The antibody Fv studied here covers a mostly helical surface of large ribosomal subunit protein uL29 from an unclassified Candidatus Dependentiae bacterium. Its light chain (LC) lies mainly against an early helix, and its heavy chain (HC) along a later one near the C-terminus. All structures and binding effects below are computed, and however plausible, none has been measured.

Target sequence: MPKTTNAELAKMTLEQIAIKADELRRELFQLRLRMVSSPVKSFPTDQKNLKRAIARVLTHANQKIAADSETRSV

Starting design: VH: EVQLLESGGGLVQPGGSLRLSCAASGFTFSDYRMSWVRQAPGKGLEWVSAISAGSGNTYYADSVKGRFTISRDNSKNTLYLQMNSLRAEDTAVYYCAKLDVNSAYWGQGTLVTVSS VL: DIQMTQSPSSLSASVGDRVTITCRASQSIYIFLNWYQQKPGKAPKLLIYAADLLDSGVPSRFSGSGSGTDFTLTISSLQPEDFATYYCQQLDEHPPFTFGQGTKVEIK

Backbone model:
């Protein structure tokens, strides 16, 4: 499954980023469940890659919450 | 290492004014939203105010709106809170905070006491 | 404004007990929920961010769960150093970034 690019994340709304982060969290949960019943050799690498993907998605969320936006000046 | 250092707290009479400062280091200050959070003695945490990275947006809790003004100077890595028309219920430890979806850093707090 | 309702307000437990603290948001905050620990006279310390991700250096006995409106902090085996007050906080896109009222955990 191709990774979401930084350019794609930059175009997402905060809601879309939250949904993407939640999808990745659920993938990580499912990976951990599968390791209990059907261990795979790639688990350490797969887990690390999912954790990094989550961290990258959350970095984009931080950028959006910190950004100035044009609203009414008061 | 992220460090936040508040100053400017003290004793003030009701109706008075006070200005808090927060010196920030260890991160690119101008990239992040900053907040003030307060805690009255023996009470819980209350978010007070936030300011966007470039100061284009400011936000206030209803309890302080119109009386407090948040600002920042990105060239000095400093966050400010101007508190006017102070009331006894404003008595609290005031924390400068960098609150993100994936991290949080807090200063040690500065005590503001509003008492006649 | 999003209200955060935290329960219980206090609890007393023995070393080794499993402790569960809940937090409910008045509307969906997706996963944007932090858990903090605060000891007397100290600033809060981040434990969990994004509802279920442990901050660096936080012991693995702490865990978080939930999304949407219902969230849980669990301490699987309470230790003496876990005496503290715990707060949830929502960090949705729109201020105010409200906190739960806190849960004081007392060790017998």
């Amino acid at each position: 499954m191709p990774k979401t690019t930084n350019a794609e994340l930059a175009k997402m709304t905060l809601e879309q980023i939250a949904i993407k982060a939640d999808e990745l969290r659920r993938e990580l949960f499912q990976l951990r469940l599968r390791m209990v019943s059907s261990p795979v050799k790639s688990f350490p690498t797969d887990q690390k890659n999912l954790k990094r993907a989550i961290a990258r998605v959350l970095t984009h969320a931080n950028q959006k919450i910190a950004a100035d936006s044009e609203t009414r000046s008061v | 290492e992220v460090q936040l250092l508040e100053s400017g707290g003290g004793l003030v009479q009701p109706g008075g004014s006070l200005r808090l400062s927060c010196a920030a280091s260890g991160f690119t200050f101008s990239d992040y939203r900053m907040s003030w959070v307060r805690q009255a003695p023996g009470k819980g945490l209350e978010w007070v105010s936030a300011i966007s990275a470039g100061s284009g947006n400011t936000y206030y809790a209803d309890s302080v709106k119109g009386r407090f003004t948040i600002s920042r100077d990105n060239s000095k890595n400093t966050l400010y809170l101007q508190m006017n028309s102070l009331r006894a219920e404003d008595t609290a430890v005031y924390y400068c905070a960098k609150l993100d979806v994936n991290s949080a850093y807090w200063g040690q707090g500065t005590l503001v006491t509003v008492s006649s | 404004d999003i209200q955060m309702t935290q329960s219980p307000s206090s609890l007393s437990a023995s070393v080794g007990d499993r402790v569960t603290i809940t937090c409910r948001a008045s509307q969906s905050i997706y996963i944007f929920l932090n858990w903090y620990q605060q000891k007397p006279g100290k600033a809060p310390k981040l434990l969990i961010y994004a509802a279920d991700l442990l901050d660096s250096g936080v012991p693995s006995r702490f865990s978080g769960s939930g999304s949407g409106t219902d969230f849980t902090l669990t301490i699987s085996s309470l230790q003496p150093e876990d005496f503290a007050t715990y707060y949830c906080q929502q960090l949705d896109e729109h201020p105010p970034f409200t906190f739960g009222q806190g849960t004081k955990v007392e060790i017998k």

Numbering runs sequentially along each chain. Binder residues are marked HC or LC, and unmarked residues belong to the target.

## HC Y32F and LC Y30W

What happens when two tyrosines become other aromatics? HC Tyr32 only grazes Ala66, while LC Tyr30 hydrogen-bonds to Glu15 and rests against Glu15 and Ala18.

Prediction: Affinity is lower than for the starting design, which remains the lead. No reliable pose emerges. Tryptophan may be too bulky for this spot, though either mutation could be responsible.

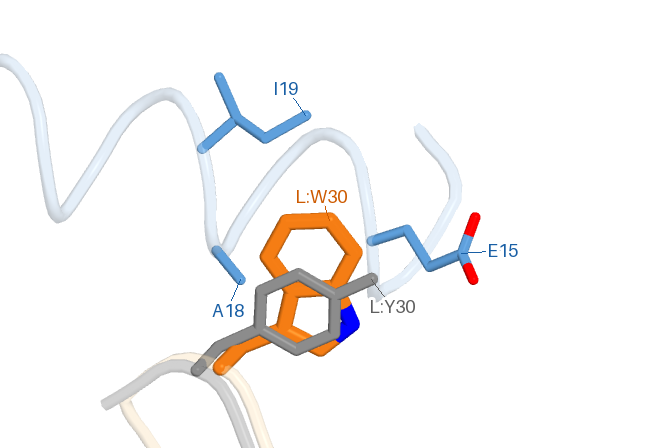
LC Y30W beside Glu15, Ala18 and Ile19, with the old side chain gray, the new one orange and target residues blue. The close-ups each come from a single predicted structure, whose polar contacts are dashed; the text follows the consensus of the predictions, so the two can differ.

## HC G54R and LC D92F

Do larger side chains suit these positions? The HC Gly54 backbone hydrogen-bonds to Asp68, and LC Asp92 has no stable contact.

Prediction: Binding strengthens, and this variant becomes the current lead. The pose shifts and LC Phe92 settles against Leu14, while HC Arg54 finds no steady partner. Covering an exposed leucine with a greasy ring plausibly helps, but neither mutation is tested alone.

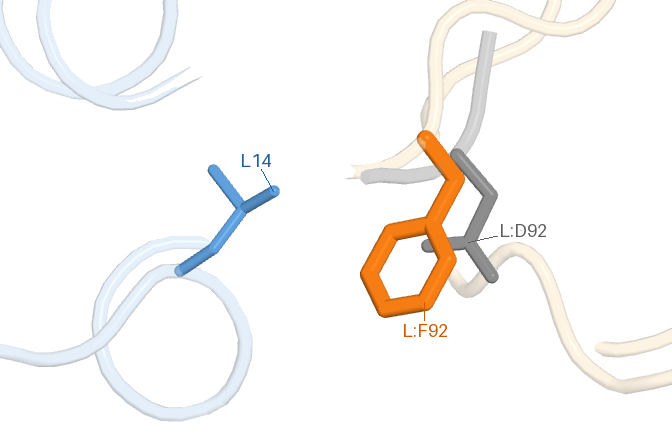
LC D92F beside Leu14.

## LC Y49M, A50K and D52N

Can the CDR-L2 region be remodeled? LC Tyr49 and LC Ala50 touch Leu58, the LC Ala50 backbone hydrogen-bonds to Arg25, and LC Asp52 forms a salt bridge with Arg25.

Prediction: The result is a large loss, with no trustworthy pose. Adding a lysine and removing an acid beside Arg25 probably invites repulsion, and Leu58 may also miss its aromatic cover.

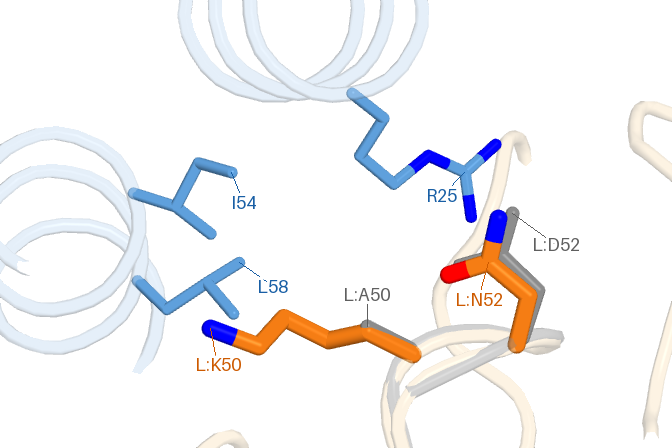
LC A50K and D52N, overlaid on the earlier pose, with Arg25, Ile54 and Leu58.

## HC Y59Q and LC A51E

What if a ring goes and an acid arrives? HC Tyr59 hydrogen-bonds to the Ala66 backbone and leans on Ala66 and Ser69. LC Ala51 just brushes Arg25.

Prediction: This variant is a poorer predicted binder. LC Glu51 gains a salt bridge to Arg25, but HC Gln59 makes no lasting contact, and hydrogen bonds to Asn62 disappear. The new charge pair apparently cannot cover those losses.

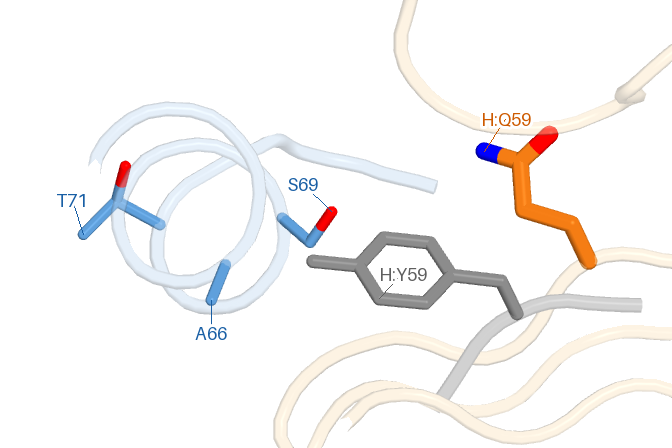
HC Y59Q with Ala66, Ser69 and Thr71.

## HC Y32N and D100E

Does a longer acid in CDR-H3 matter? HC Asp100 touches and hydrogen-bonds to Asn62, while HC Tyr32 has no consistent contact.

Prediction: Affinity is about the same, so the lead stays. HC Asn32 is also off the target. HC Glu100 touches Asn62 without the hydrogen bond, and HC Asn102 picks one up, perhaps compensating.

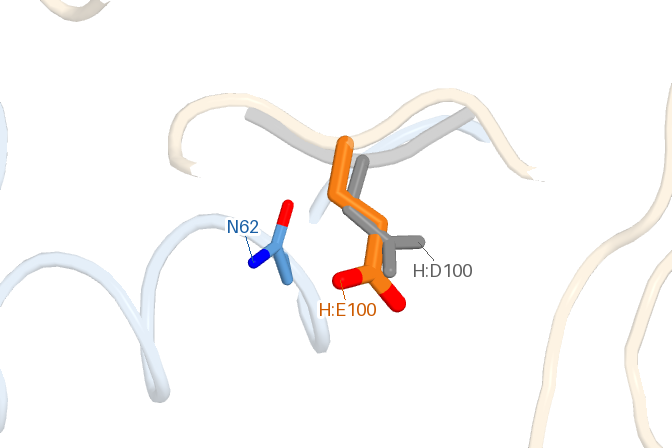
HC D100E beside Asn62.

## LC Y30K and F32V

How does CDR-L1 fare with nonaromatic replacements? LC Tyr30 covers Glu15 and Ala18, and LC Phe32 spans Leu14, Ala18 and Ala61.

Prediction: Binding weakens sharply, and the complex cannot be placed with confidence. Valine is probably too short to bridge the helices, and lysine, though opposite in charge to Glu15, offers no flat face for packing.

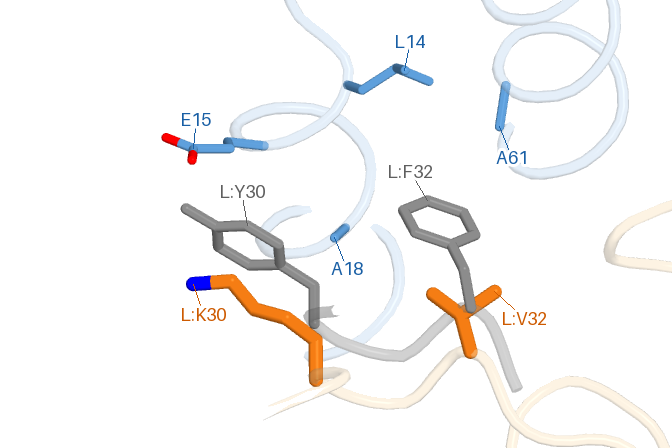
LC F32V and Y30K with Leu14, Glu15, Ala18 and Ala61.

## HC N57Q and LC D52W

What follows from swapping a salt bridge for a ring? LC Asp52 pairs with Arg25, and HC Asn57 skims Ala66, Ala67, Ser69 and Thr71.

Prediction: The effect is roughly neutral, and neither mutation is kept. HC Gln57 has no steady contact, while LC Trp52 lies against Arg25. Aromatic rings pair well with arginine, which may offset the missing charge.

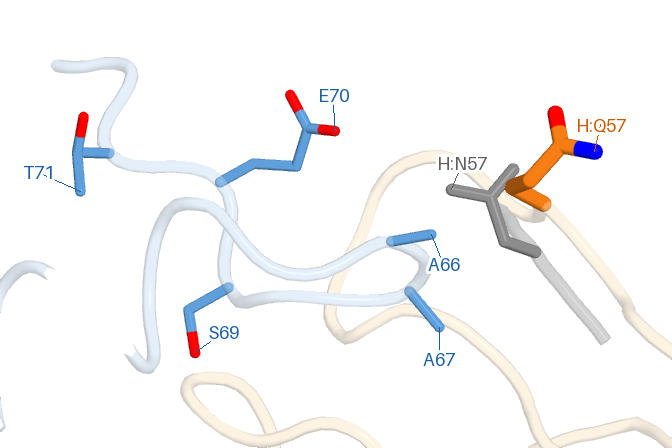
HC N57Q with Ala66, Ala67, Ser69, Glu70 and Thr71.

## HC G56D, HC D100S and LC A51L

How does this mix of size and charge changes play out? HC Gly56 makes no stable contact, HC Asp100 hydrogen-bonds to Asn62, and LC Ala51 grazes Arg25.

Prediction: The effect is negative. HC Ser100 hardly reaches Asn62, HC Asp56 and LC Leu51 add no firm contact, and LC Ile31 and LC Asp52 stop packing against Arg25. Looser contact at both sites is a likely cause.

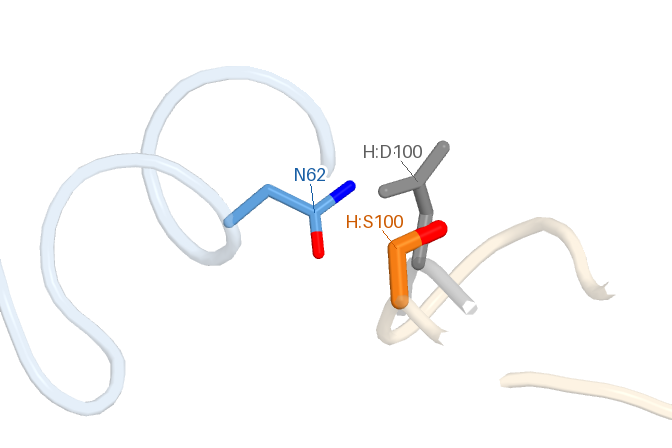
HC D100S beside Asn62.

## LC A51S and E93I

What do a small hydroxyl and a branched hydrocarbon bring? LC Ala51 sits at the edge of Arg25, and LC Glu93 has a backbone-to-backbone hydrogen bond with Ala66.

Prediction: Affinity is much lower. LC Ser51 hydrogen-bonds to Arg25 and LC Ile93 meets Leu14, but the pose moves, and the Ala66 bond and hydrogen bonds to Asn62 vanish. That rearrangement may cost more than the new contacts return.

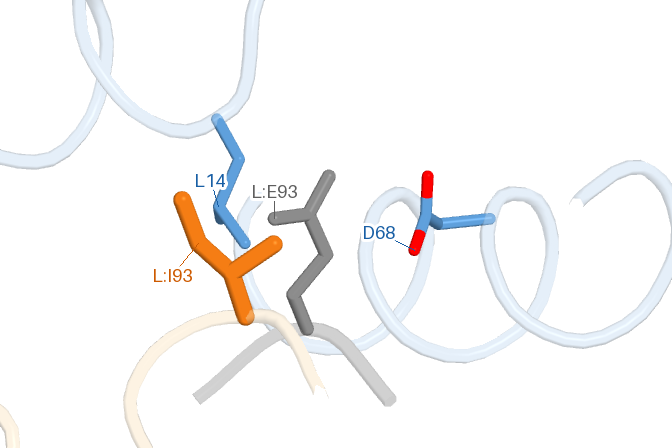
LC E93I with Leu14 and Asp68.

## HC Y59L and L99Y

Can a tyrosine and a leucine trade places? HC Tyr59 contacts Ala66 and Ser69, whereas HC Leu99 has no regular target partner.

Prediction: This is a far poorer predicted binder, with no dependable pose. Leucine cannot make the tyrosine's hydrogen bond to Ala66, and a ring at HC 99 might crowd the base of CDR-H3.

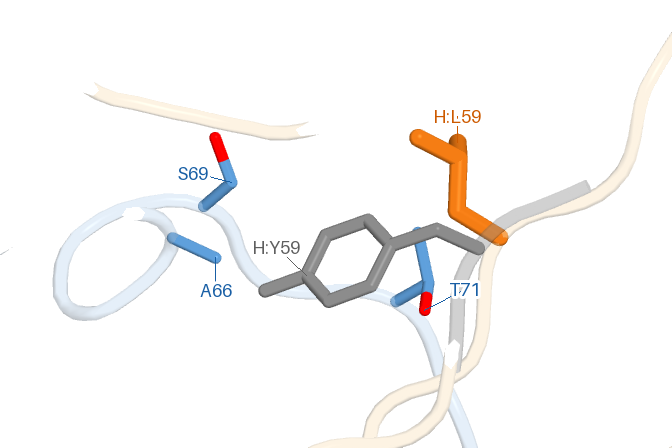
HC Y59L, overlaid on the earlier pose, with Ala66, Ser69 and Thr71.

## HC D100E, LC I31L and LC E93Q

What do three conservative mutations add up to? HC Asp100 bonds to Asn62, LC Ile31 touches Arg25, and the LC Glu93 backbone bonds to Ala66.

Prediction: There is no clear gain or loss, and the lead holds. Those contacts survive, while HC Glu100 adds a salt bridge to Arg72, LC Leu31 reaches Ala21 and LC Gln93 reaches Leu14. Losses elsewhere, at Asn62 and Leu58, may cancel the additions.

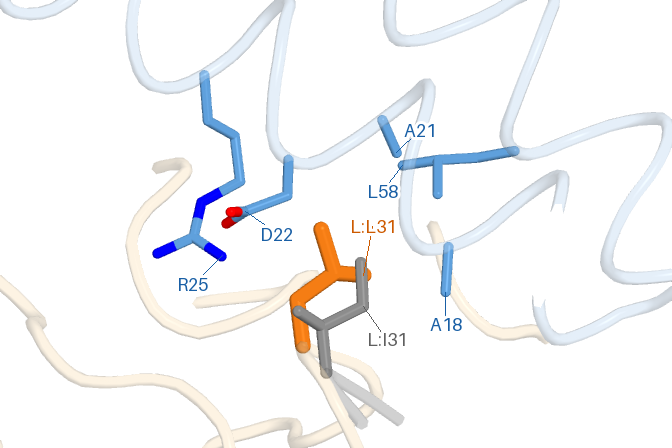
LC I31L with Ala18, Ala21, Asp22, Arg25 and Leu58.

## HC Y59P and V101T

How do proline and threonine serve here? HC Tyr59 contacts Ala66 and Ser69. HC Val101 nestles among Leu58, Ala61, Asn62 and Ile65, its backbone bonding to Asn62.

Prediction: The pair weakens binding. HC Pro59 falls out of contact. HC Thr101 adds a hydrogen bond to the Leu58 backbone but packs only against Asn62, suggesting that this largely greasy patch prefers valine.

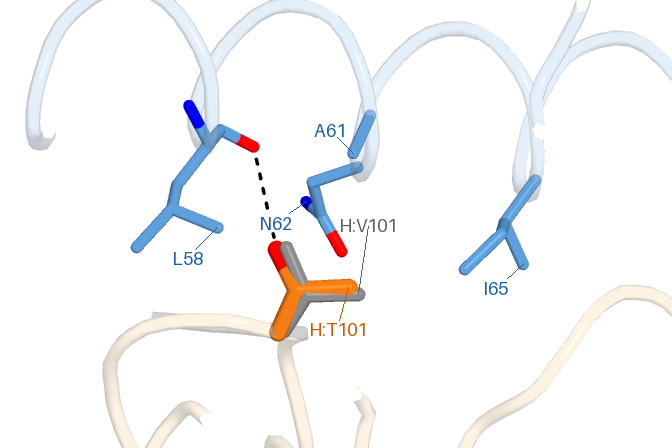
HC V101T with Leu58, Ala61, Asn62 and Ile65.

## HC D100E, HC N102T and LC H94K

What happens when both third CDRs change? HC Asp100 bonds to Asn62, HC Asn102 touches Leu58, and LC His94 rests on Asp68.

Prediction: The variant shows a loss. HC Glu100 and HC Thr102 still touch Asn62 and Leu58, respectively, but LC Lys94 leaves Asp68 and only brushes Glu70. Since HC D100E appears in neutral variants, the other mutations are likelier causes.

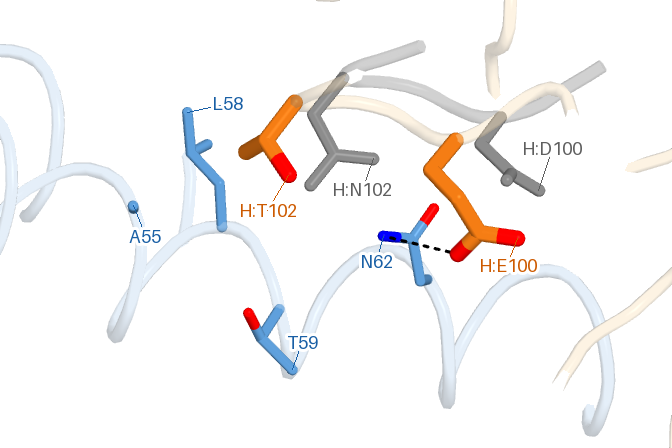
HC N102T and D100E with Ala55, Leu58, Thr59 and Asn62.

## HC Y32N and LC P96S

Do positions outside the contact surface matter? Neither HC Tyr32 nor LC Pro96 touches the target consistently.

Prediction: Affinity is higher, and this variant takes over as the current lead. Neither new residue makes steady contact, but the pose shifts, bringing HC Arg33 and HC Ala53 onto Ala66. Removing the proline may relax CDR-L3, although the contacts alone do not explain the gain.

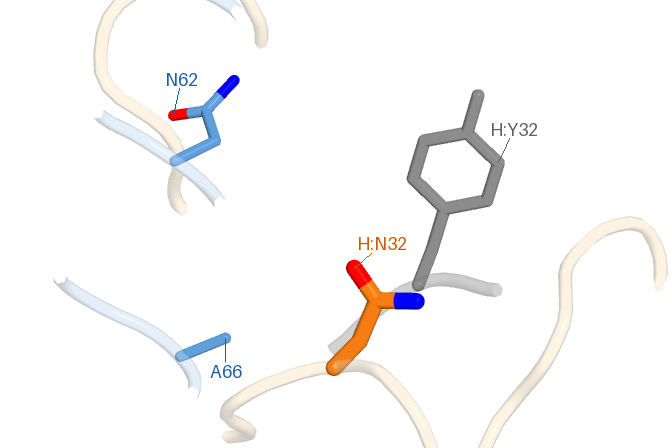
HC Y32N with Asn62 and Ala66.

## HC D31S, HC D100E and LC Y30F

What is a tyrosine hydroxyl worth? LC Tyr30 hydrogen-bonds to Glu15 and covers Glu15, Ala18 and Ile19. HC Asp31 skims Ala66, and HC Asp100 touches Asn62.

Prediction: Binding is essentially unchanged, so the lead stays. HC Ser31 has no stable contact, and HC Glu100 remains on Asn62. LC Phe30 keeps the packing without the hydrogen bond, suggesting that the ring matters more than its hydroxyl.

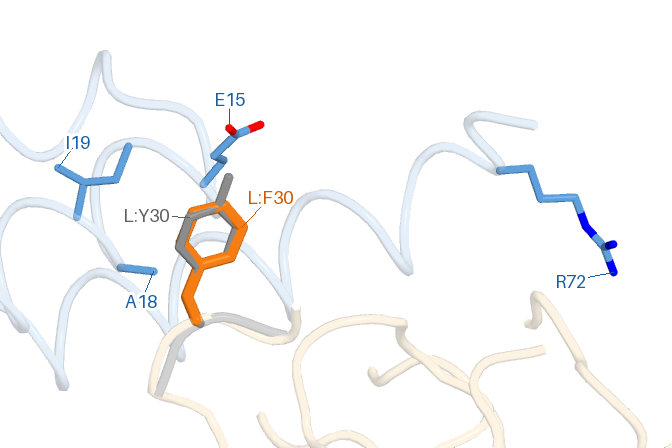
LC Y30F with Glu15, Ala18, Ile19 and Arg72.

## HC Y59H, HC D100E and LC E93Y

What happens when partners of the target's tail change? In the current lead, HC Tyr59 touches and hydrogen-bonds to Asp68, LC Glu93 forms a salt bridge with Arg72, and HC Asp100 touches Asn62.

Prediction: The effect is positive, making this the current lead. HC His59 only grazes Ser73, LC Tyr93 has no steady partner, and HC Glu100 stays on Asn62. CDR-H2 leaves Ala66 for Ser69 and Glu70, and HC Arg33 meets Ile65. The benefit may be indirect, since the mutated residues' own contacts do not account for it.

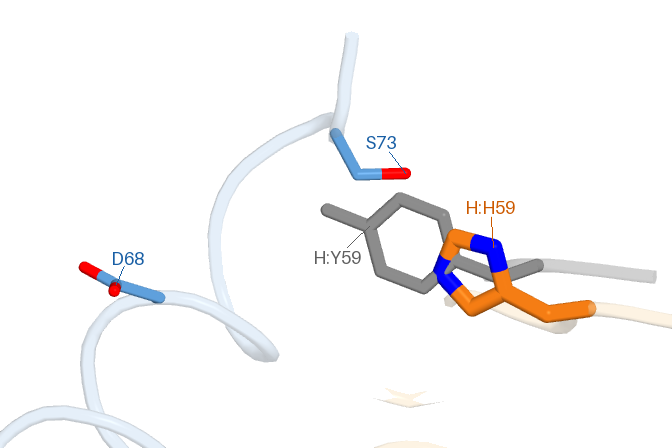
HC Y59H with Asp68 and Ser73.

## HC A53G and R54K

Does CDR-H2 respond to smaller side chains? HC Ala53 and HC Arg54 both hydrogen-bond to Glu70 through their backbones.

Prediction: Affinity barely moves, and the lead is retained. Both bonds persist, probably because they depend little on the side chains.

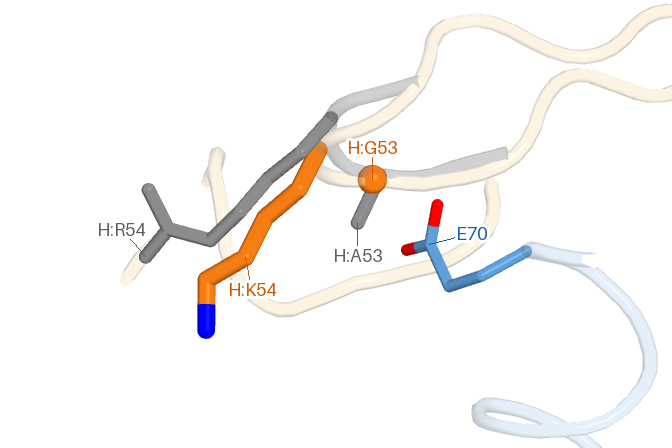
HC A53G and R54K beside Glu70.

## What the target wants

The best design carries HC Y32N, G54R, Y59H and D100E with LC D92F, E93Y and P96S. Its predicted affinity is far higher than the start's, and its interface is modeled with confidence.

Final design: VH: EVQLLESGGGLVQPGGSLRLSCAASGFTFSDNRMSWVRQAPGKGLEWVSAISARSGNTHYADSVKGRFTISRDNSKNTLYLQMNSLRAEDTAVYYCAKLEVNSAYWGQGTLVTVSS VL: DIQMTQSPSSLSASVGDRVTITCRASQSIYIFLNWYQQKPGKAPKLLIYAADLLDSGVPSRFSGSGSGTDFTLTISSLQPEDFATYYCQQLFYHPSFTFGQGTKVEIK

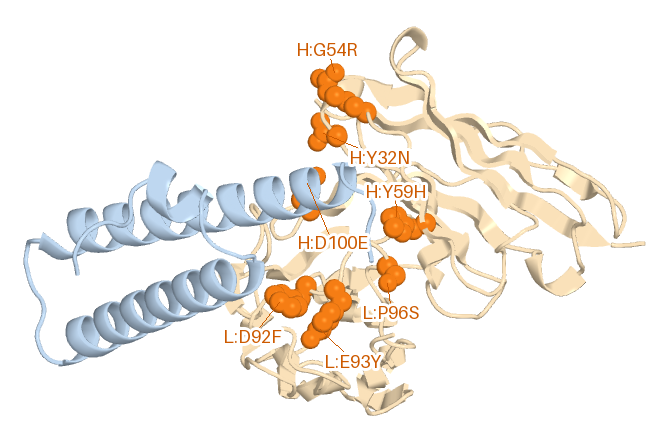
The final complex, with the target pale blue, the binder pale orange and side chains that differ from the start as orange spheres.

The predictions favor aromatic cover over Leu14, Glu15 and Ala18: tyrosine or phenylalanine at LC 30, and phenylalanine at LC 32 and LC 92. Beside Arg25, they favor an aliphatic side chain at LC 31 and an acid at LC 52, where tryptophan also seems tolerated. Leu58 suits the nonpolar surfaces of LC Tyr49, LC Ala50 and HC Val101, and Asn62 suits an acid at HC 100 and asparagine at HC 102. Further along, LC His94 meets Ile65 and Asp68, while CDR-H2 holds Ser69 and Glu70 through its backbone and small polar side chains.

Because mutations come in groups, blame is tentative. Still, the predictions argue against stripping the CDR-L1 rings, placing positive charge near Arg25, making HC 101 polar or replacing LC Ala51. They also discourage adding a hydrogen bond or salt bridge at the expense of existing packing.